Student: The target is the toxin of a phage/plasmid maintenance toxin/antidote system from Enterobacterales: MIFLTANDIAEFNAEIIPNGRPDNSKIEAVASRVLNAHHYDNVDDVYQLAAIYLIAISRGHIFLDGNKRTAFQSMALFLGINGVDLCASNQLEELTVEAAQGKIGVEQITEQLRELTE

The starting binder is this nanobody, numbered sequentially: EVQLVESGGRLVRTGGSLRLSCAASGFTDSIAIMGWFRQAPGKEREVVAAIFLRSGSATHASFVKGRFTISRDNAKNTVYLQMNSLKPEDTAVYYCAALGLSFSGSRRFWHYWGQGTQVTVSS

Predicted structure:
């Protein structure tokens, strides 16, 4: 399984991120949060790890704008680099909005991602 | 359209080394990411390593860390997989894959795939 570094997140989403990096320490915290879930909490499910990226970026106020779009793209990158393709859909957009609003948690997101990638 | 051509797969002894190459051609748009996958008989294809071509940021699957290294030569649109301390468990077909800049119109995240190159590690 391949995990995203802070540089990977920032570089892949450069078109969304404002000029200059907004907060490298927050981006580093996201990368570490996912690694720690895998390493210390034994999270091995690729869909659950993807959900953590989505939540951490969408709720973290890392960027002045585009947090939801960056969160979605980073989640999709993580799944795709690990061999799981997401198809664009209205359901994924709604999922991203609900995750950003705190209306759904990791377990609900994980289940919906699994259904939408099949 | 991008074409990927792998080379370098062969039979080697346990403990040996091998370098795989993947040359990209026919593509005028930038490729963002290239990667190596492998598939052993009766097993699912699995990621080995990936590299972001612009930054050179490289990541490796945990099962090969320290033994395999992905690298790039952007002037030749080529990536390499240096494989050291080979084990019989590394026997597989190794595939090169590439991601362009767009997700649209594709059923798979990895838009382009090579034909694969066989690596066989004997006892």
């Amino acid at each position: 399984m391949i995990f995203l570094t802070a540089n990977d997140i920032a570089e892949f989403n450069a078109e969304i991120i404002p000029n200059g990096r907004p907060d490298n320490s927050k981006i580093e915290a996201v990368a570490s949060r996912v690694l720690n879930a895998h390493h210390y909490d034994n999270v091995d499910d690729v869909y659950q790890l993807a959900a953590i990226y989505l939540i951490a970026i969408s709720r973290g106020h890392i960027f002045l704008d585009g947090n939801k779009r960056t969160a979605f793209q980073s989640m999709a990158l993580f799944l795709g680099i690990n061999g799981v393709d997401l198809c664009a859909s209205n359901q994924l957009e709604e999922l991203t909005v609900e995750a950003a609003q705190g209306k759904i948690g990791v377990e609900q997101i994980t289940e919906q991602l699994r259904e939408l990638t099949e | 359209e991008v074409q990927l051509v792998e080379s370098g797969g062969r039979l080697v002894r346990t403990g040996g080394s091998l370098r795989l190459s993947c040359a990209a051609s026919g593509f005028t748009d930038s490729i963002a990411i290239m990667g190596w996958f492998r598939q052993a008989p009766g097993k699912e294809r699995e990621v080995v390593a990936a590299i972001f071509l612009r930054s050179g940021s490289a990541t490796h699957a945990s099962f090969v860390k320290g033994r395999f290294t992905i690298s790039r030569d952007n002037a030749k649109n080529t990536v390499y997989l240096q494989m050291n301390s080979l084990k019989p468990e590394d026997t597989a077909v190794y595939y090169c894959a590439a991601l362009g800049l767009s997700f649209s119109g594709s059923r798979r995240f990895w838009h382009y795939w090579g034909q694969g190159t066989q690596v066989t590690v004997s006892s």

Tutor: All structures and changes in binding here are computed predictions, not measurements.

Student: What happens with Trp110Tyr in the binder's CDR3?

Tutor: Trp110 rests on target Ile81 and hydrogen-bonds to the backbone of target Gly80. The mutant ranks about level with the start, which remains our reference. Tyr110 makes no lasting contact, and binder Ser57 loses its hydrogen bond to target Asp8, so the contacts don't explain the tie.

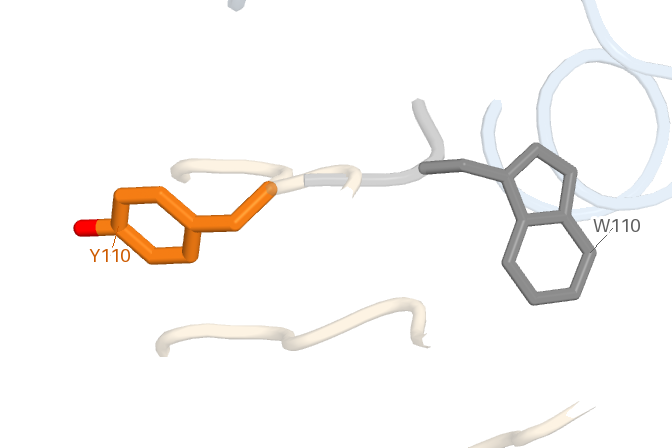
Trp110Tyr, with the old binder overlaid on the new pose; old side chains are gray, new ones orange, and target residues, when near enough to appear, blue. Each close-up shows one of several predicted models, with close polar atoms joined by dashes; some don't hold up in repeat predictions, and the text doesn't count them.

Student: And Arg107Val, in the same loop?

Tutor: Arg107 only grazes target Asp85. The ranking hardly moves, and the reference stays. Valine brushes target Asp85 and Cys87, suggesting a peripheral position.

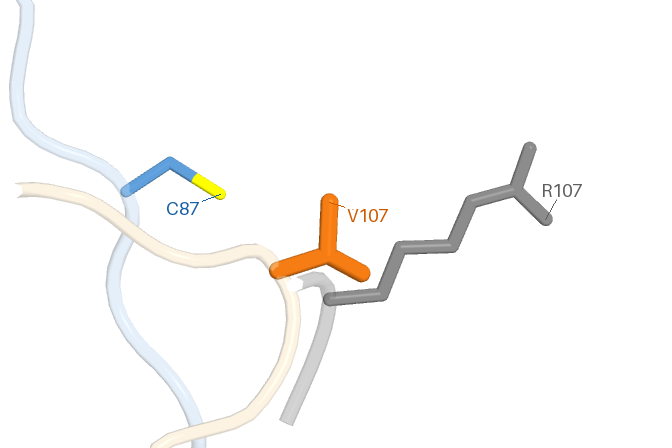
Arg107Val beside target Cys87.

Student: What about Phe109Arg?

Tutor: Phe109, also in CDR3, lies against target Leu77, Gly80 and Ile81, with a backbone hydrogen bond to target Asp85. This mutant ranks worse. It has no reliable pose, but a charge plausibly suits that nonpolar patch poorly.

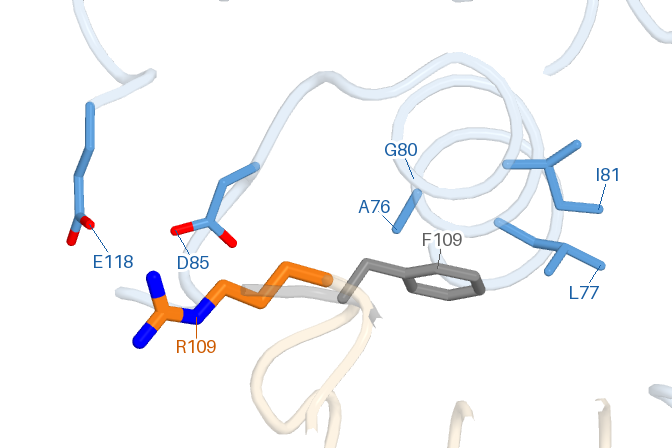
Phe109Arg with target Leu77, Gly80, Ile81 and Asp85.

Student: How does Phe109Tyr compare?

Tutor: It adds a hydroxyl to the ring on that same patch, and ranks about the same, so the reference keeps phenylalanine. Tyr109 holds no stable contact, while binder Leu101 now meets target Phe12. The contacts leave this tolerance largely unexplained.

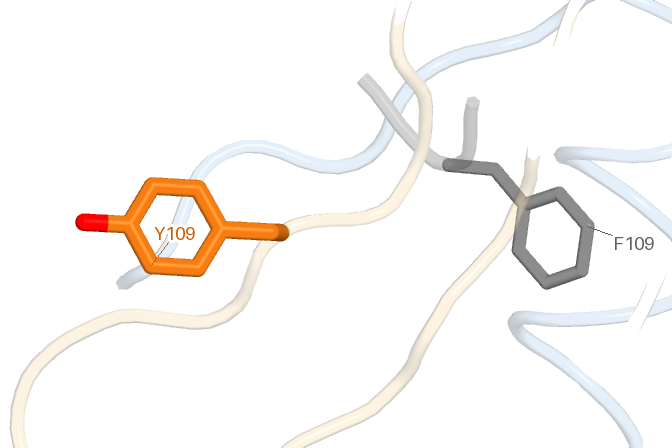
Phe109Tyr, with the old binder overlaid on the new pose.

Student: What does Ser57Ile do in CDR2?

Tutor: Ser57 hydrogen-bonds to target Asp8. With isoleucine, the binder ranks worse and cannot be placed confidently. The first mutant loses that bond without penalty, so the trouble may be nonpolar bulk at a polar spot.

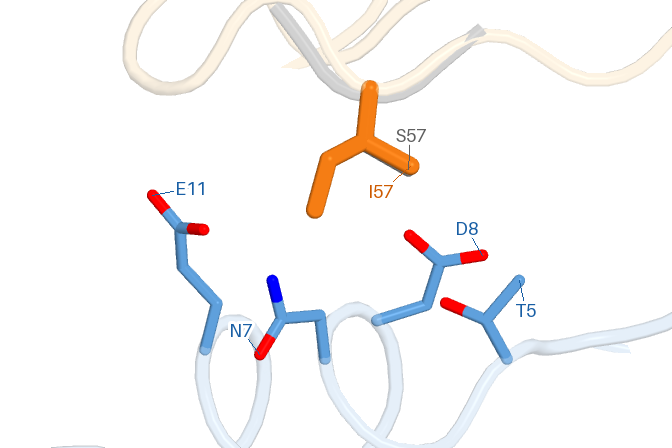
Ser57Ile overlaid on the reference pose, near target Asn7, Asp8 and Glu11.

Student: And Ala50Met/Phe52Asn/Ser55Lys, all in CDR2?

Tutor: Ala50 touches target Ile81, Phe52 lies against target Asp8 and Leu77, and Ser55 hydrogen-bonds to target Glu11. The combination ranks worse. Losing the ring could matter, but the pose is uncertain and no single mutation can be blamed.

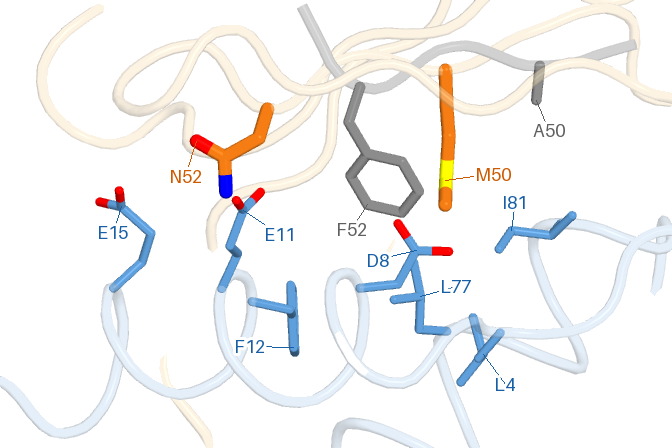
Ala50Met/Phe52Asn among target Asp8, Phe12, Leu77 and Ile81.

Student: How about Ser55Ile/Arg107His/Arg108Glu?

Tutor: Ser55 bonds to target Glu11, while Arg107 skims target Asp85 and Arg108 presses against it. This one ranks far worse, with no trustworthy pose. Swapping positive charge for negative beside an aspartate may cause repulsion, though the lost serine could also count.

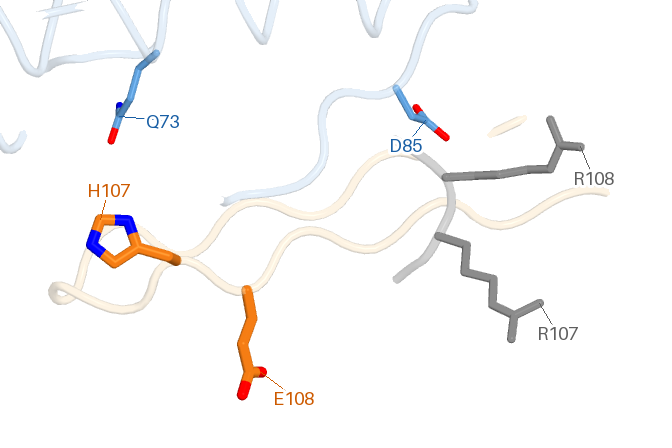
Arg107His/Arg108Glu overlaid on the reference pose, near target Gln73 and Asp85.

Student: What comes of Gly100Asp/Leu101Arg/Phe103Arg?

Tutor: None of these CDR3 residues holds a steady contact beforehand. The mutant ranks better and becomes the reference. Arg101 forms a salt bridge with target Glu15, while Asp100 and Arg103 stay unengaged. Binder Ser57 switches from target Asp8 to Asn7, binder Ala61 meets target Met1, and binder Arg108 loses its packing against target Asp85. The new charge pair is a plausible cause, but no mutant isolates it.

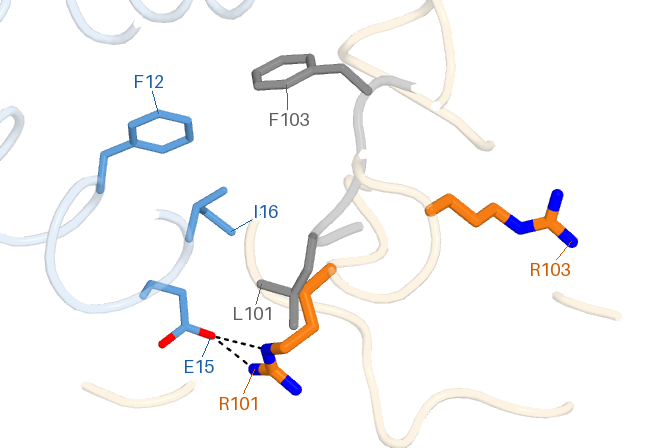
Leu101Arg/Phe103Arg with target Phe12, Glu15 and Ile16.

Student: On that background, what about Ala50Tyr/Phe52Arg/Arg107Ile?

Tutor: Ala50 touches target Ile81, Phe52 now sits on target Glu11 and Phe12, and Arg107 skims the target's loop around Asp85. The result ranks far worse. Tyr50 reaches target Ile2 and Ile81 and Ile107 stays peripheral, but Arg52 only grazes target Asp8 and Glu11. Binder Ser55 and Ser57 both lose their hydrogen bonds, suggesting that CDR2 seats less well.

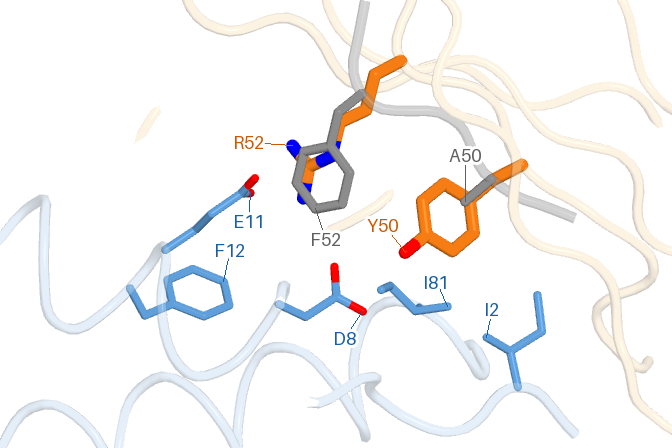
Ala50Tyr/Phe52Arg with target Ile2, Asp8, Glu11, Phe12 and Ile81.

Student: And Gly105Asn?

Tutor: Gly105, in CDR3, has no regular partner on the target. The rank is essentially unchanged, and the reference stands. Asparagine finds no partner either, which probably explains the indifference.

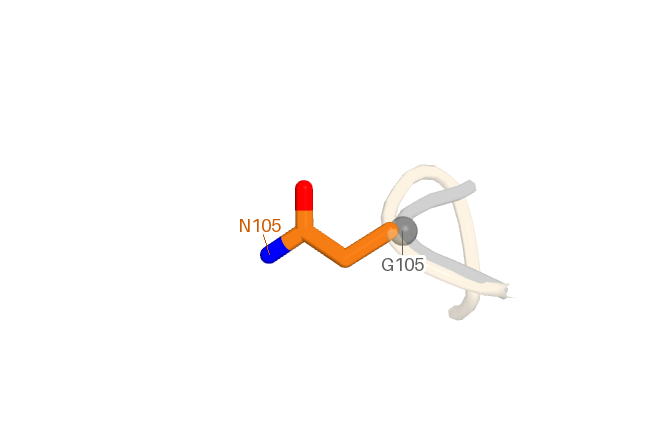
Gly105Asn, with no target residue close enough to draw.

Student: What happens with Ser55Glu/Leu99Pro/Arg108Asn?

Tutor: Ser55 bonds to target Glu11, Leu99 in CDR3 brushes target Ile16, and Arg108 in this reference forms salt bridges with target Asp85 and Glu118. The mutant ranks far worse. Glu55 puts a like charge beside target Glu11, Pro99 makes no stable contact, and Asn108 offers just a backbone hydrogen bond to target Asp85.

The pose also shifts: binder Ile33 and Trp110 gain contacts with target Ile81, while binder Phe37, Val47 and Ala50 lose theirs with target Gly83, Asn82 and Ile81. Repulsion, lost charge pairs and proline's constrained backbone could all contribute.

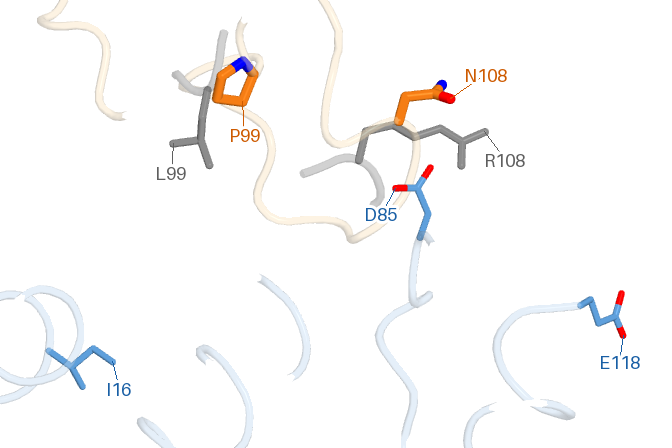
Leu99Pro/Arg108Asn with target Ile16, Asp85 and Glu118.

Student: How about Leu99Tyr?

Tutor: Leu99 has only that glancing contact with target Ile16. This mutant ranks far better and takes over as the reference. Tyr99 settles against target Phe12, as does binder Ile33. Binder Phe52 regains target Leu77 and binder Ser57 returns from target Asn7 to Asp8, although binder Ala50 leaves target Ile81. The larger aromatic side chain probably completes a nonpolar cluster around target Phe12.

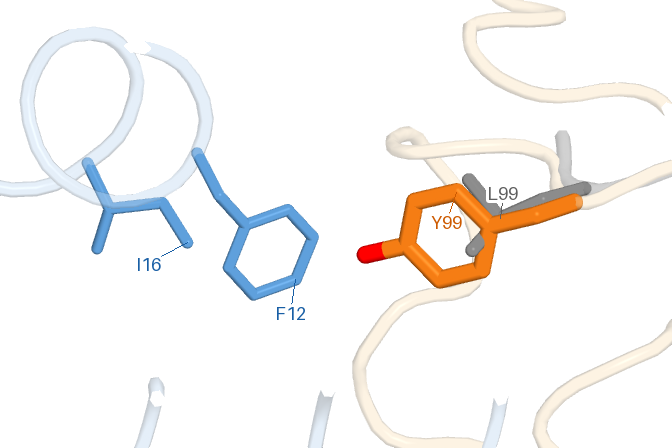
Leu99Tyr beside target Phe12 and Ile16.

Student: What does Ile33Asn do in CDR1?

Tutor: Ile33 now leans on target Phe12, and the replacement ranks worse. Asn33 makes no lasting contact, binder Phe52 loses target Leu77, and binder Ala61 loses target Met1. A polar amide seems a poor substitute for hydrocarbon in that cluster.

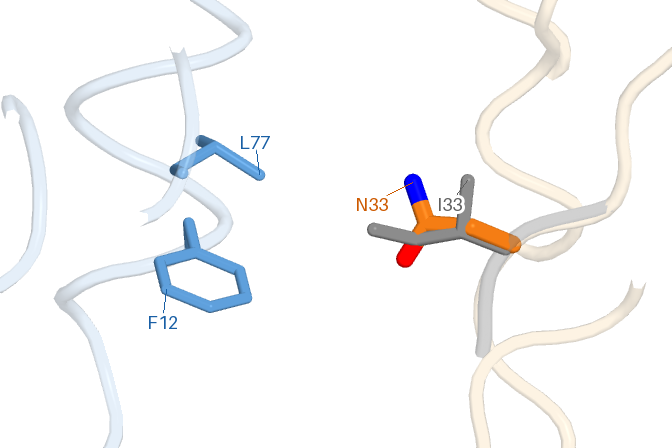
Ile33Asn near target Phe12 and Leu77.

Student: And Phe52Arg by itself?

Tutor: Phe52 spans target Asp8, Phe12 and Leu77. Arginine there ranks worse. It forms salt bridges with target Asp8 and Glu11, but binder Ser57 and Ser55 lose their hydrogen bonds to those same acids. The new charge pairs apparently cannot repay the lost ring packing and serine bonds.

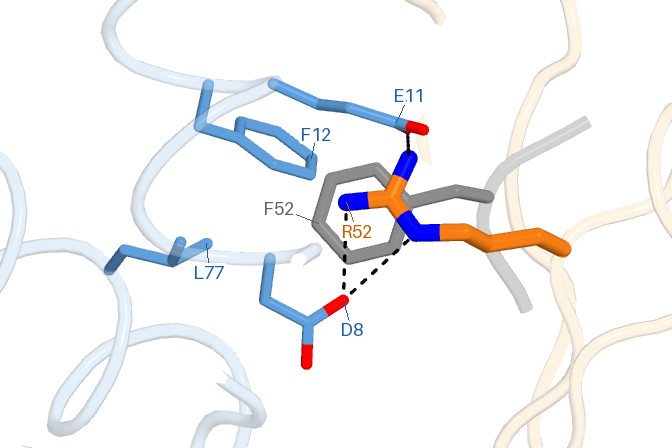
Phe52Arg among target Asp8, Glu11, Phe12 and Leu77.

Student: What about Phe52His/Ser55Arg/Arg108Asn?

Tutor: That replaces the same ring, the serine bonded to target Glu11, and the arginine bridging target Asp85 and Glu118. It ranks worse than the reference. Arg55 pairs with target Glu11 and Asn108 touches target Asp85, but His52 has no steady partner and binder Tyr99 leaves target Phe12. Binder Ala50 and Arg107 pick up target Ile81 and Cys87, seemingly too little to offset the loosened cluster and lost bridges.

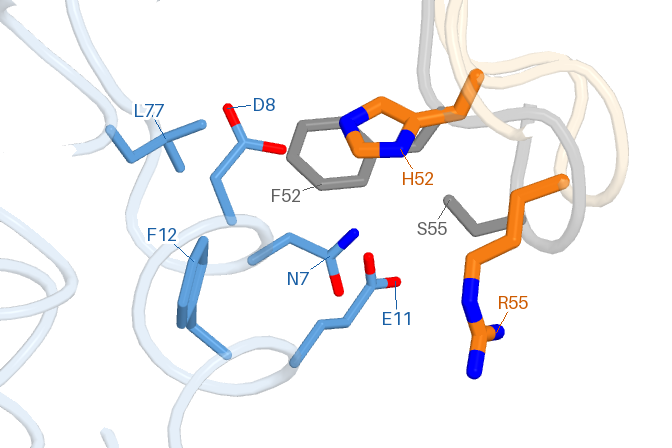
Phe52His/Ser55Arg with target Asp8, Glu11, Phe12 and Leu77.

Student: How does Phe52Leu/Ser55Gly/Phe109Met fare?

Tutor: Alongside those two CDR2 contacts, it alters the ring on target Leu77, Gly80 and Ile81. The mutant ranks far worse. Met109 preserves phenylalanine's contacts, but Leu52 retains only target Asp8 and Gly55 scarcely reaches target Glu11. Binder Arg107 gains target Cys87, while the framework loses contacts with target Met1 and Gly83. The CDR2 losses look the likelier cause, though methionine cannot be cleared.

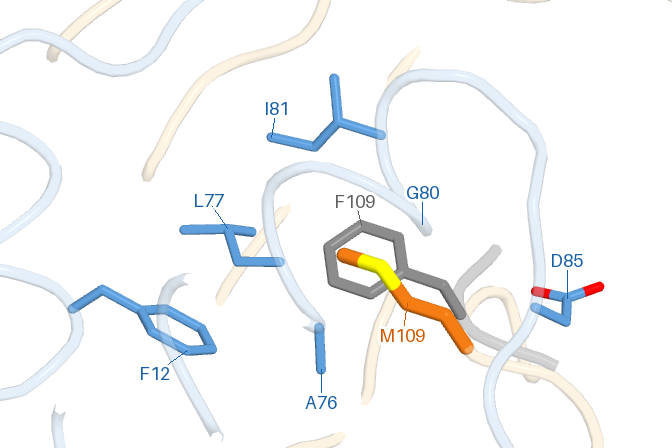
Phe109Met with target Leu77, Gly80, Ile81 and Asp85.

Student: And Ser55Thr?

Tutor: Ser55 hydrogen-bonds to target Glu11. Threonine ranks about even and is not carried forward. It rests against that glutamate instead of bonding, and binder Phe52 loses target Phe12. The hydrogen bond itself therefore seems dispensable when a similar small residue stands in.

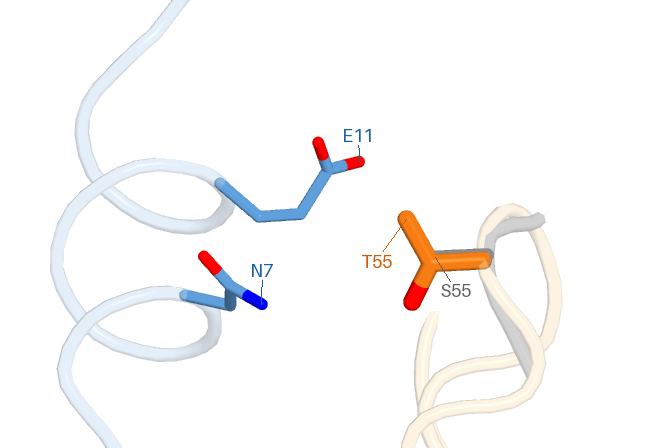
Ser55Thr beside target Asn7 and Glu11.

Student: What comes of Phe52Val/Arg108Lys/Phe109Glu?

Tutor: Both phenylalanines touch target Leu77 and nearby residues, and Arg108 bridges target Asp85 and Glu118. This combination ranks far worse, and its pose is unreliable. Removing two rings and putting an acid by a nonpolar patch are plausible costs, but they cannot be separated from the lysine's effect.

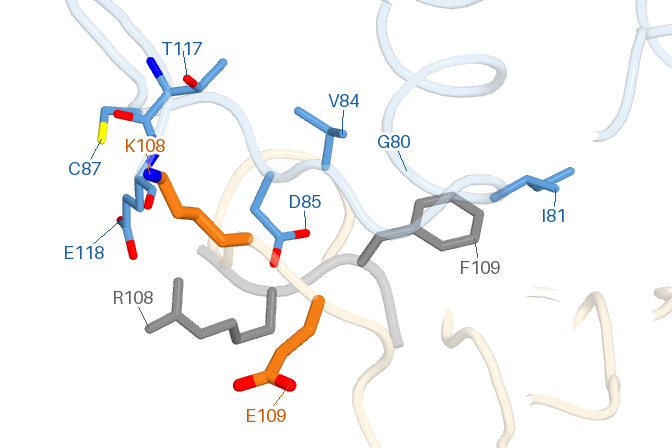
Arg108Lys/Phe109Glu overlaid on the reference pose, near target Gly80, Ile81, Asp85 and Glu118.

Student: Which design ranks best overall?

Tutor: The one carrying Leu99Tyr/Gly100Asp/Leu101Arg/Phe103Arg, which ranks far better than the start and has a confidently predicted interface: EVQLVESGGRLVRTGGSLRLSCAASGFTDSIAIMGWFRQAPGKEREVVAAIFLRSGSATHASFVKGRFTISRDNAKNTVYLQMNSLKPEDTAVYYCAAYDRSRSGSRRFWHYWGQGTQVTVSS

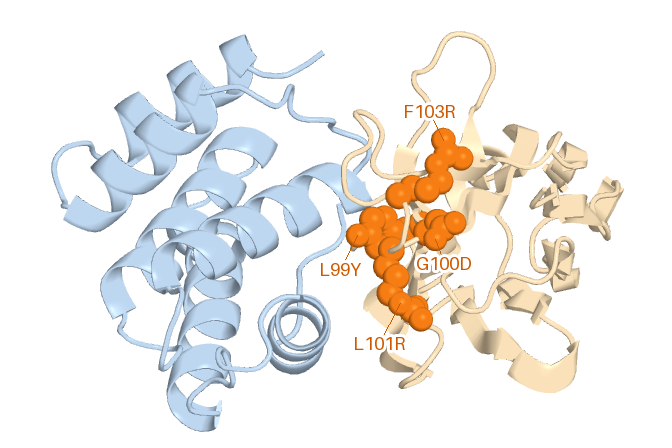
The final complex, with the target pale blue, the binder pale orange, and side chains that differ from the start as orange spheres.

Student: So what does this target want from a binder?

Tutor: The predictions favor nonpolar packing around target Phe12 and Leu77, with aromatic rings at binder positions 52 and 99 and a hydrophobic residue at 33. Binder Phe109 and Trp110 cover target Gly80 and Ile81, although tyrosine is tolerated at either position in the starting design. The framework adds contacts with target Met1, Ile2, Asn82 and Gly83.

Around that core, they favor small polar residues at binder positions 55 and 57, facing target Glu11 and Asp8, and probably arginine at 108, facing target Asp85 and Glu118. Binder Asp100, Arg101 and Arg103 are supported only as a group, while positions 105 and 107 look permissive.

The predictions argue against asparagine at binder position 33, isoleucine at 57 and, less certainly, acids facing the target's acids. They also disfavor trading the ring at 52 or 109 for a charge, even where new salt bridges form.